Scientist: The target is large ribosomal subunit protein eL31 from Pyrobaculum calidifontis: MSEEKKVVLTREYVINLRRTREVSRTKRAKYAVGLIRRFVARHLKVEPKAVKLGQALNEALWARSIEKPPRRVHVVVEKLDDGTVRVELKQ

The starting nanobody, numbered sequentially, is: QLQLVESGGGLVQAGGSLRLSCTASGSTSIMGWFRQGPGKEREFVAYIRWSDGKTYYADSVKGRFTISRDNAKNTLYLQMNSLKSEDTAVYYCAAGPSGSPDGEGVWGKGTRVTVSS

In silico complex, binder last:
């Protein structure tokens, strides 16, 4: 019996991050993660805690929040059969 | 879990120099320094991307502070020159969010730097 989770839904989104400019540099990354998590949770009708941002996305948000916050981010969102949702940068 | 240990803080006269160190217990992609002065919010100082050595500095420290690394020792440095009283703060080593679901990085305990006039 496999414990590997299957992707049951894939979506792509462009998420507006302009509001991150309204907070201090040290808080922008956390704020940006929150925006993305809430957006995805709303659109896929899941609990925000079920939304997991990928490592590359998290690190990009951290670095860019210090330099110049991006106005938007392009992401690929995958819902798994256990109800968790993965979010990663679209290249 | 990644752990960060800072050292090198102390008391120094204005115009002097001090070198901070931060040893990481494992691999990370981005590390940096933040600081929190008396009665102020924590603010960014500098970061370095581990893969290519790219650096970025806050305007308030450009030309006076230098961030560097020693890959063999997993150690991050902050050379602080021409210190001013406004540089007085607890300095925190930070690493980008590795495994953190809320987008926050990993922080050290901090090392205190006091610049006397």

Every structure and binding outcome here is computed rather than measured.

I need a binder at least as good as this one. Does the Ser29→Lys, Glu104→Leu mutant clear that bar?

Colleague: The start has no reliable pose, so the old contacts are unknown. No, the mutant is predicted to fall short. It cannot be placed reliably either, leaving the cause unclear.

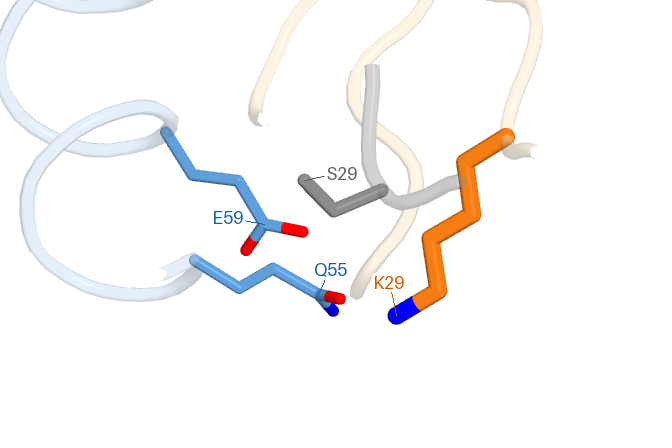
Ser29→Lys near target Gln55 and Glu59, with the old binder overlaid on the new pose (old side chain gray, new orange, target blue). These views use one predicted model apiece and draw its polar contacts as dashes; a bond that most other predictions lack is treated as absent in the text.

Scientist: With Ser29→Lys and Pro97→Ser, would binding suffer?

Colleague: Neither old residue has known partners. Yes, predicted binding suffers, again without a trustworthy pose to explain it.

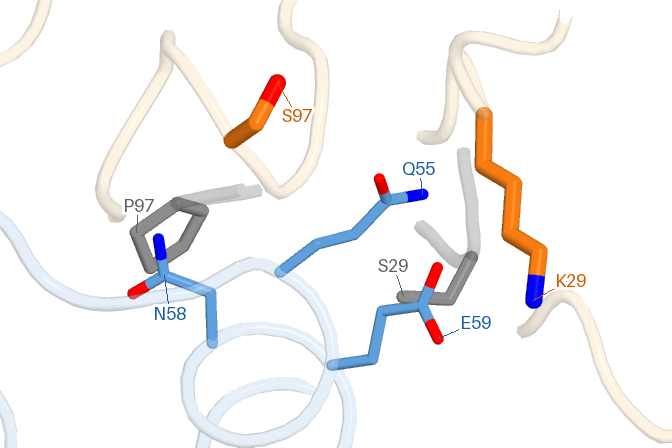
Pro97→Ser and Ser29→Lys near target Gln55, Asn58 and Glu59, with the old binder overlaid.

Scientist: Would it bind better or worse after Ala95→Phe, Ser98→Tyr and Gly105→Ile?

Colleague: Their original contacts are also unknown. Worse, the prediction suggests, and the placement remains uncertain.

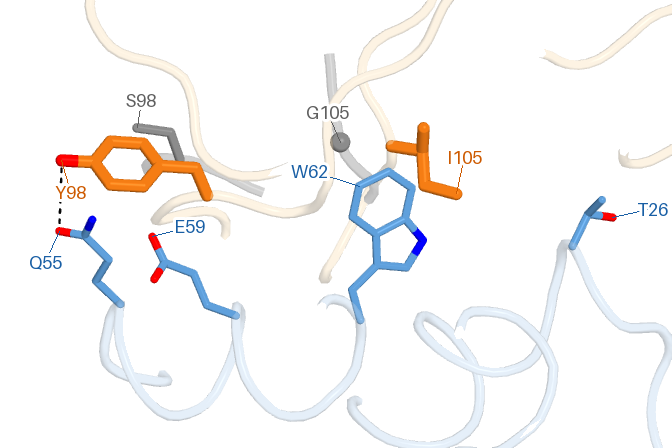
Ser98→Tyr and Gly105→Ile with target Thr26, Gln55, Glu59 and Trp62.

Scientist: Is binding enhanced by Gly96→Leu, Pro101→Asp and Gly105→Ser?

Colleague: These too start without assignable contacts. Yes, predicted binding is greatly enhanced, and this becomes the working design. Leu96 rests against target Asn58, Glu59 and Trp62, Ser105 hydrogen-bonds to that tryptophan, and Asp101 makes a salt bridge and a backbone hydrogen bond with target Arg37. Leucine may help by covering aromatic surface, but no single substitution can take the credit.

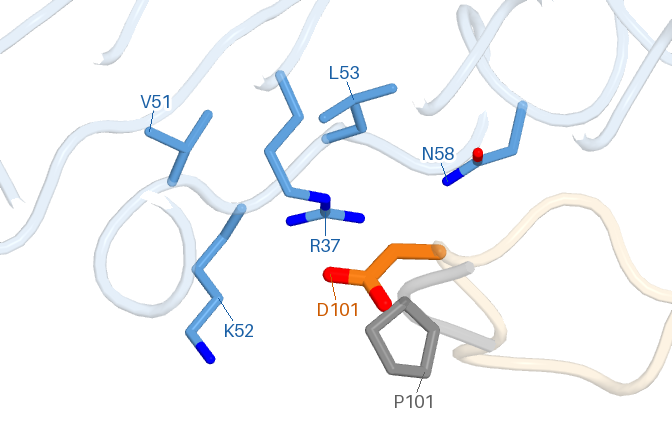
Pro101→Asp with target Arg37, Val51, Lys52, Leu53 and Asn58.

Scientist: Evaluate Ile30→Tyr, Thr55→Ala and Asp101→Thr: better, worse or equivalent?

Colleague: Ile30 touches target Glu59 and Trp62, Thr55 has no consistent partner, and Asp101 pairs with target Arg37. About equivalent, as modelled, so none is kept. Tyr30 also reaches target Ala63, while Thr101 trades the salt bridge for a backbone hydrogen bond with target Leu53. Binder Lys54 loses its salt bridge to target Glu67, so gains and losses may cancel.

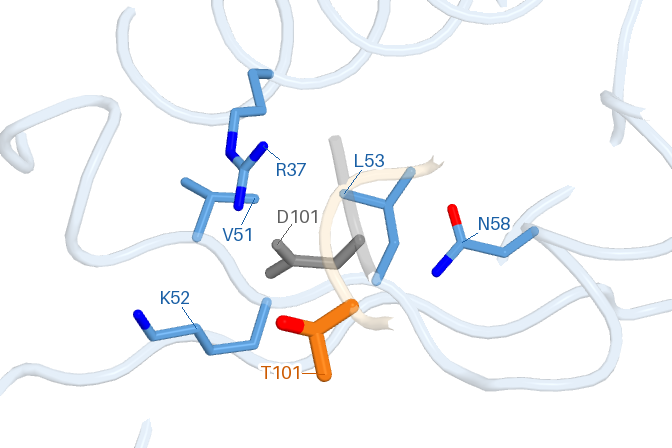
Asp101→Thr with target Arg37, Val51, Lys52, Leu53 and Asn58.

Scientist: Does the Ile30→Phe, Ser51→Lys, Leu96→Gly mutant at least match the working design?

Colleague: Ile30 and Leu96 both lie against target Glu59 and Trp62, while Ser51 makes no lasting contact. No, it is predicted to fall far short, with no dependable pose. Removing the leucine plausibly hollows out the interface, though the other substitutions could contribute.

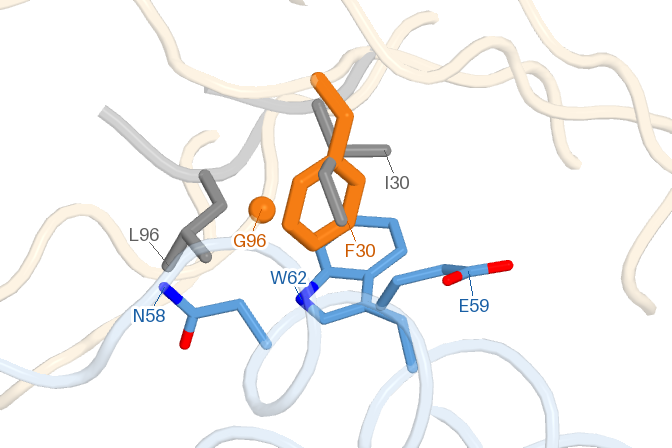
Ile30→Phe and Leu96→Gly near target Asn58, Glu59 and Trp62, with the old binder overlaid.

Scientist: Would binding suffer with Gly103→Val?

Colleague: Gly103 only grazes target Ala29, Lys30 and Val33. Yes, binding is expected to suffer. Valine sits against all three and target Asn58, but binder Asp101 switches its salt bridge from target Arg37 to Lys52, and binder Trp107 leaves target Thr26. The added bulk may distort the loop.

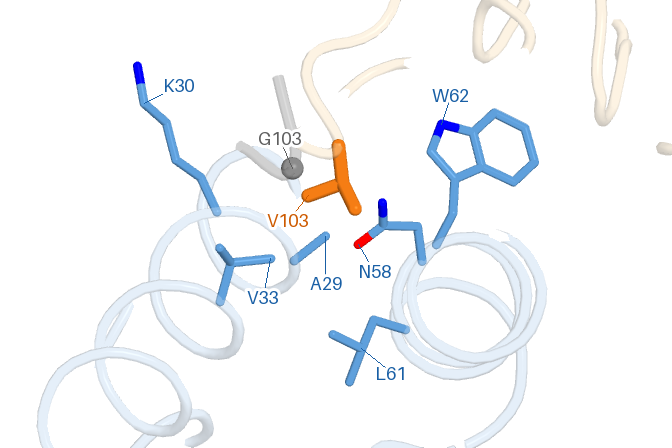
Gly103→Val with target Ala29, Lys30, Val33, Asn58, Leu61 and Trp62.

Scientist: Is it better or worse after Ser29→Lys, Ile30→Phe and Gly103→Leu?

Colleague: Ser29 hydrogen-bonds to target Glu59, Ile30 meets target Glu59 and Trp62, and Gly103 skims the surface. Far worse, by prediction. Phe30 and Leu103 both find packing, but Lys29 loses the hydrogen bond and the nanobody shifts, taking its Phe44 and Tyr47 off target Ile66 and Glu67. Crowding is a possible cause.

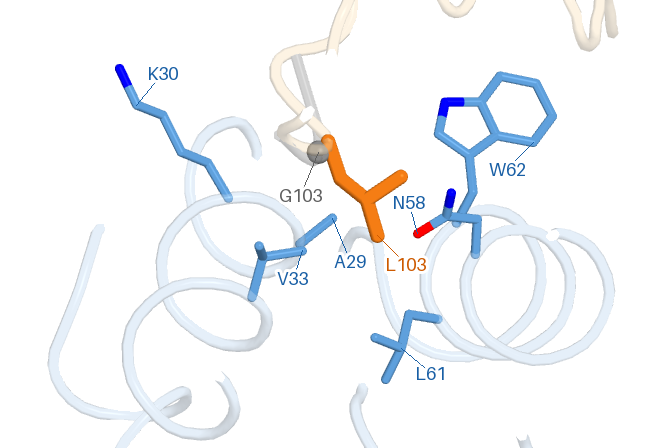
Gly103→Leu with target Ala29, Lys30, Val33, Asn58, Leu61 and Trp62.

Scientist: Do Tyr47→Lys and Asp101→Tyr enhance binding?

Colleague: Tyr47 spans target Trp62, Ala63, Ile66 and Glu67, hydrogen-bonding to the last, and Asp101 pairs with target Arg37. No, computed binding is diminished. Tyr101 gains target Lys52 and the Leu53 backbone, but Lys47 retains only target Trp62. A slender lysine probably cannot replace the ring's broad coverage, though its effect is not isolated.

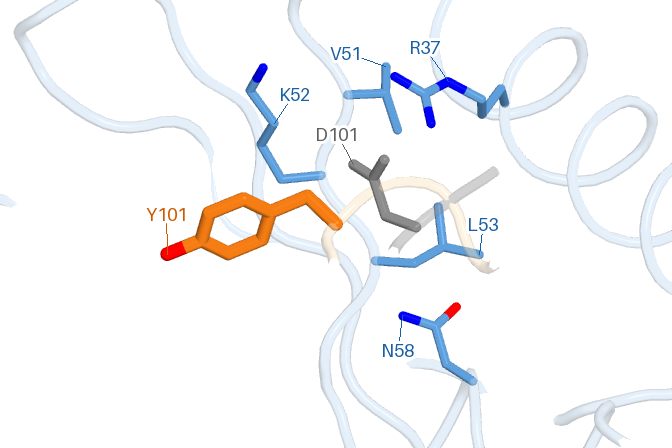
Asp101→Tyr with target Arg37, Val51, Lys52, Leu53 and Asn58.

Scientist: How about Asp101→Thr alone: better, worse or equivalent?

Colleague: Asp101 holds target Arg37 through both charge and backbone. A better binder is predicted, and it becomes the working design. Thr101 keeps the backbone bond, leans on target Lys52 and pairs backbones with target Leu53, while binder Gly99 hydrogen-bonds to target Gln55. Pairing with this strand may outweigh the salt bridge. The earlier companions, Ile30→Tyr and Thr55→Ala, apparently masked the gain between them.

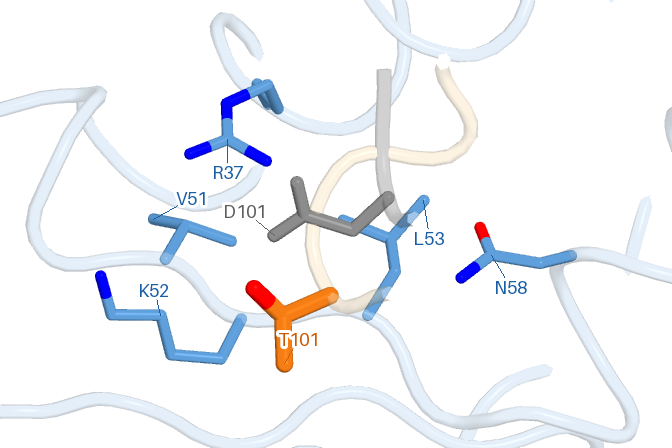
Asp101→Thr with target Arg37, Val51, Lys52, Leu53 and Asn58.

Scientist: Does Ile30→Val clear the bar that design sets?

Colleague: Ile30 lies against target Glu59 and Trp62. No, it falls far short in the prediction. Valine touches the same pair. Binder Tyr47 and Lys54 lose contacts with target Glu67, but others form elsewhere, so the size of the drop is unexplained.

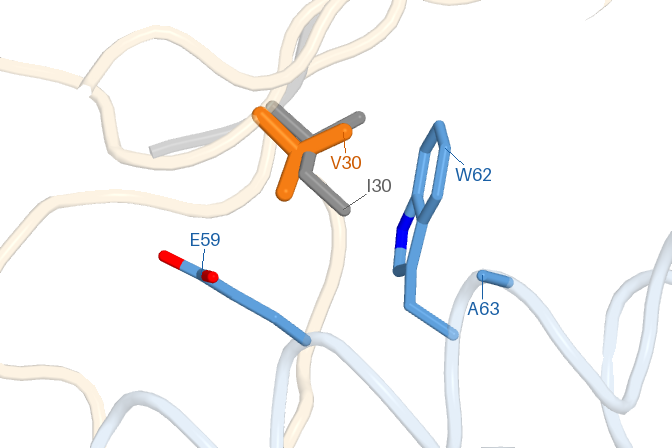
Ile30→Val with target Glu59, Trp62 and Ala63.

Scientist: If Leu96→Tyr and Asp102→Met were made, would binding suffer?

Colleague: Leu96 nestles against target Asn58, Glu59 and Trp62, while Asp102 just brushes target Val33, Arg37 and Asn58. Yes, modelled binding suffers badly, and no clear pose remains. Tyrosine may be too large for the leucine's place, but methionine could share the blame.

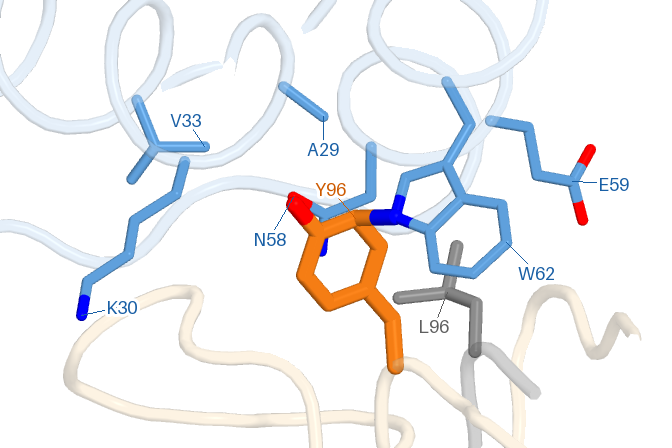
Leu96→Tyr with target Ala29, Lys30, Val33, Asn58, Glu59 and Trp62.

Scientist: Is binding enhanced by Ser100→Leu and Glu104→Tyr?

Colleague: Ser100's backbone hydrogen-bonds to target Asn58, and Glu104 scarcely reaches target Lys30. Yes, predicted binding is enhanced, and both join the working design. Leu100 settles against target Lys52, Leu53 and Arg86, and Tyr104 against target Lys30, Val33 and Arg37. Binder Thr101 now hydrogen-bonds to target Asn58, and binder Asp102 takes over the backbone bond to target Arg37. Lysine and arginine have long nonpolar stems, and covering them may explain the pair's joint gain.

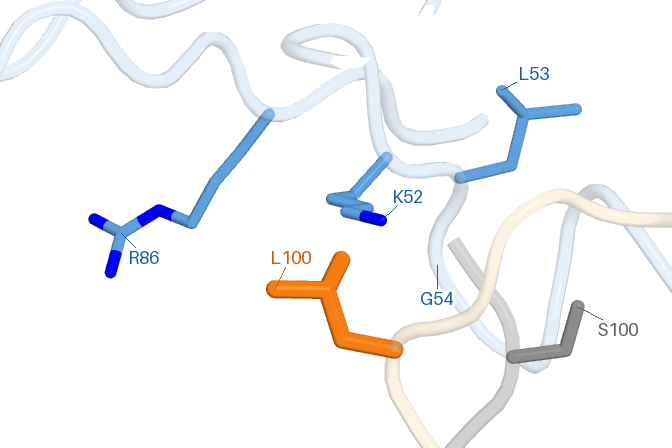
Ser100→Leu near target Lys52, Leu53, Gly54 and Arg86, with the old binder overlaid.

Scientist: Evaluate Ile30→Asn: better, worse or equivalent?

Colleague: Ile30 still touches target Glu59 and Trp62. Roughly equivalent, as computed, so isoleucine stays. Asparagine keeps both contacts, and binder Ser29 gains a hydrogen bond to target Glu59. Since asparagine is tolerated and valine, in the earlier background, is not, hydrophobicity alone cannot explain this position.

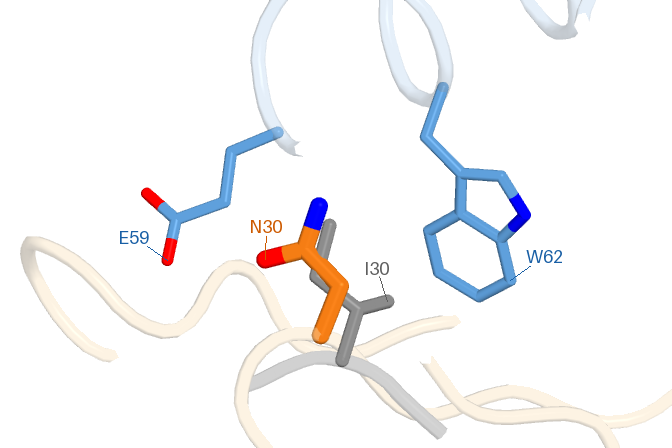
Ile30→Asn with target Glu59 and Trp62.

Scientist: Which design is best overall?

Colleague: The one carrying Gly96→Leu, Ser100→Leu, Pro101→Thr, Glu104→Tyr and Gly105→Ser. It has a confidently modelled interface and is predicted to bind far better than the start: QLQLVESGGGLVQAGGSLRLSCTASGSTSIMGWFRQGPGKEREFVAYIRWSDGKTYYADSVKGRFTISRDNAKNTLYLQMNSLKSEDTAVYYCAALPSGLTDGYSVWGKGTRVTVSS

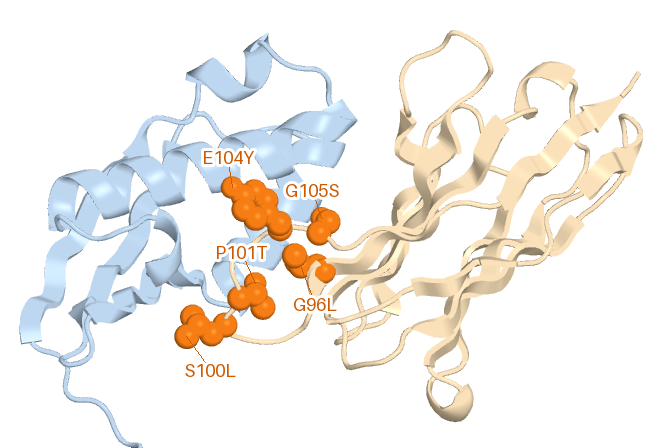
The final complex, with the target pale blue, the binder pale orange and side chains that differ from the start as orange spheres.

Scientist: What does this target want from a binder?

Colleague: The predictions favor covering the target helix around Trp62, with an aliphatic leucine at binder position 96 and a small serine at 105. The binder's aromatic Phe44, Tyr47 and Tyr56 cover target Ile66, while its Tyr47 and Lys54 offer target Glu67 a hydrogen bond and a positive charge.

They also favor threonine over aspartate at binder position 101, where the backbone pairs with target Leu53. Leucine at 100 and tyrosine at 104 are favored together, laying nonpolar surface over the target's basic residues.

They disfavor valine at binder position 30 and added bulk at Gly103. Replacing Leu96 or Tyr47 also looks risky, though that evidence comes only from combined substitutions. Extra contacts at one position can cost contacts elsewhere, so judge each substitution across the whole interface.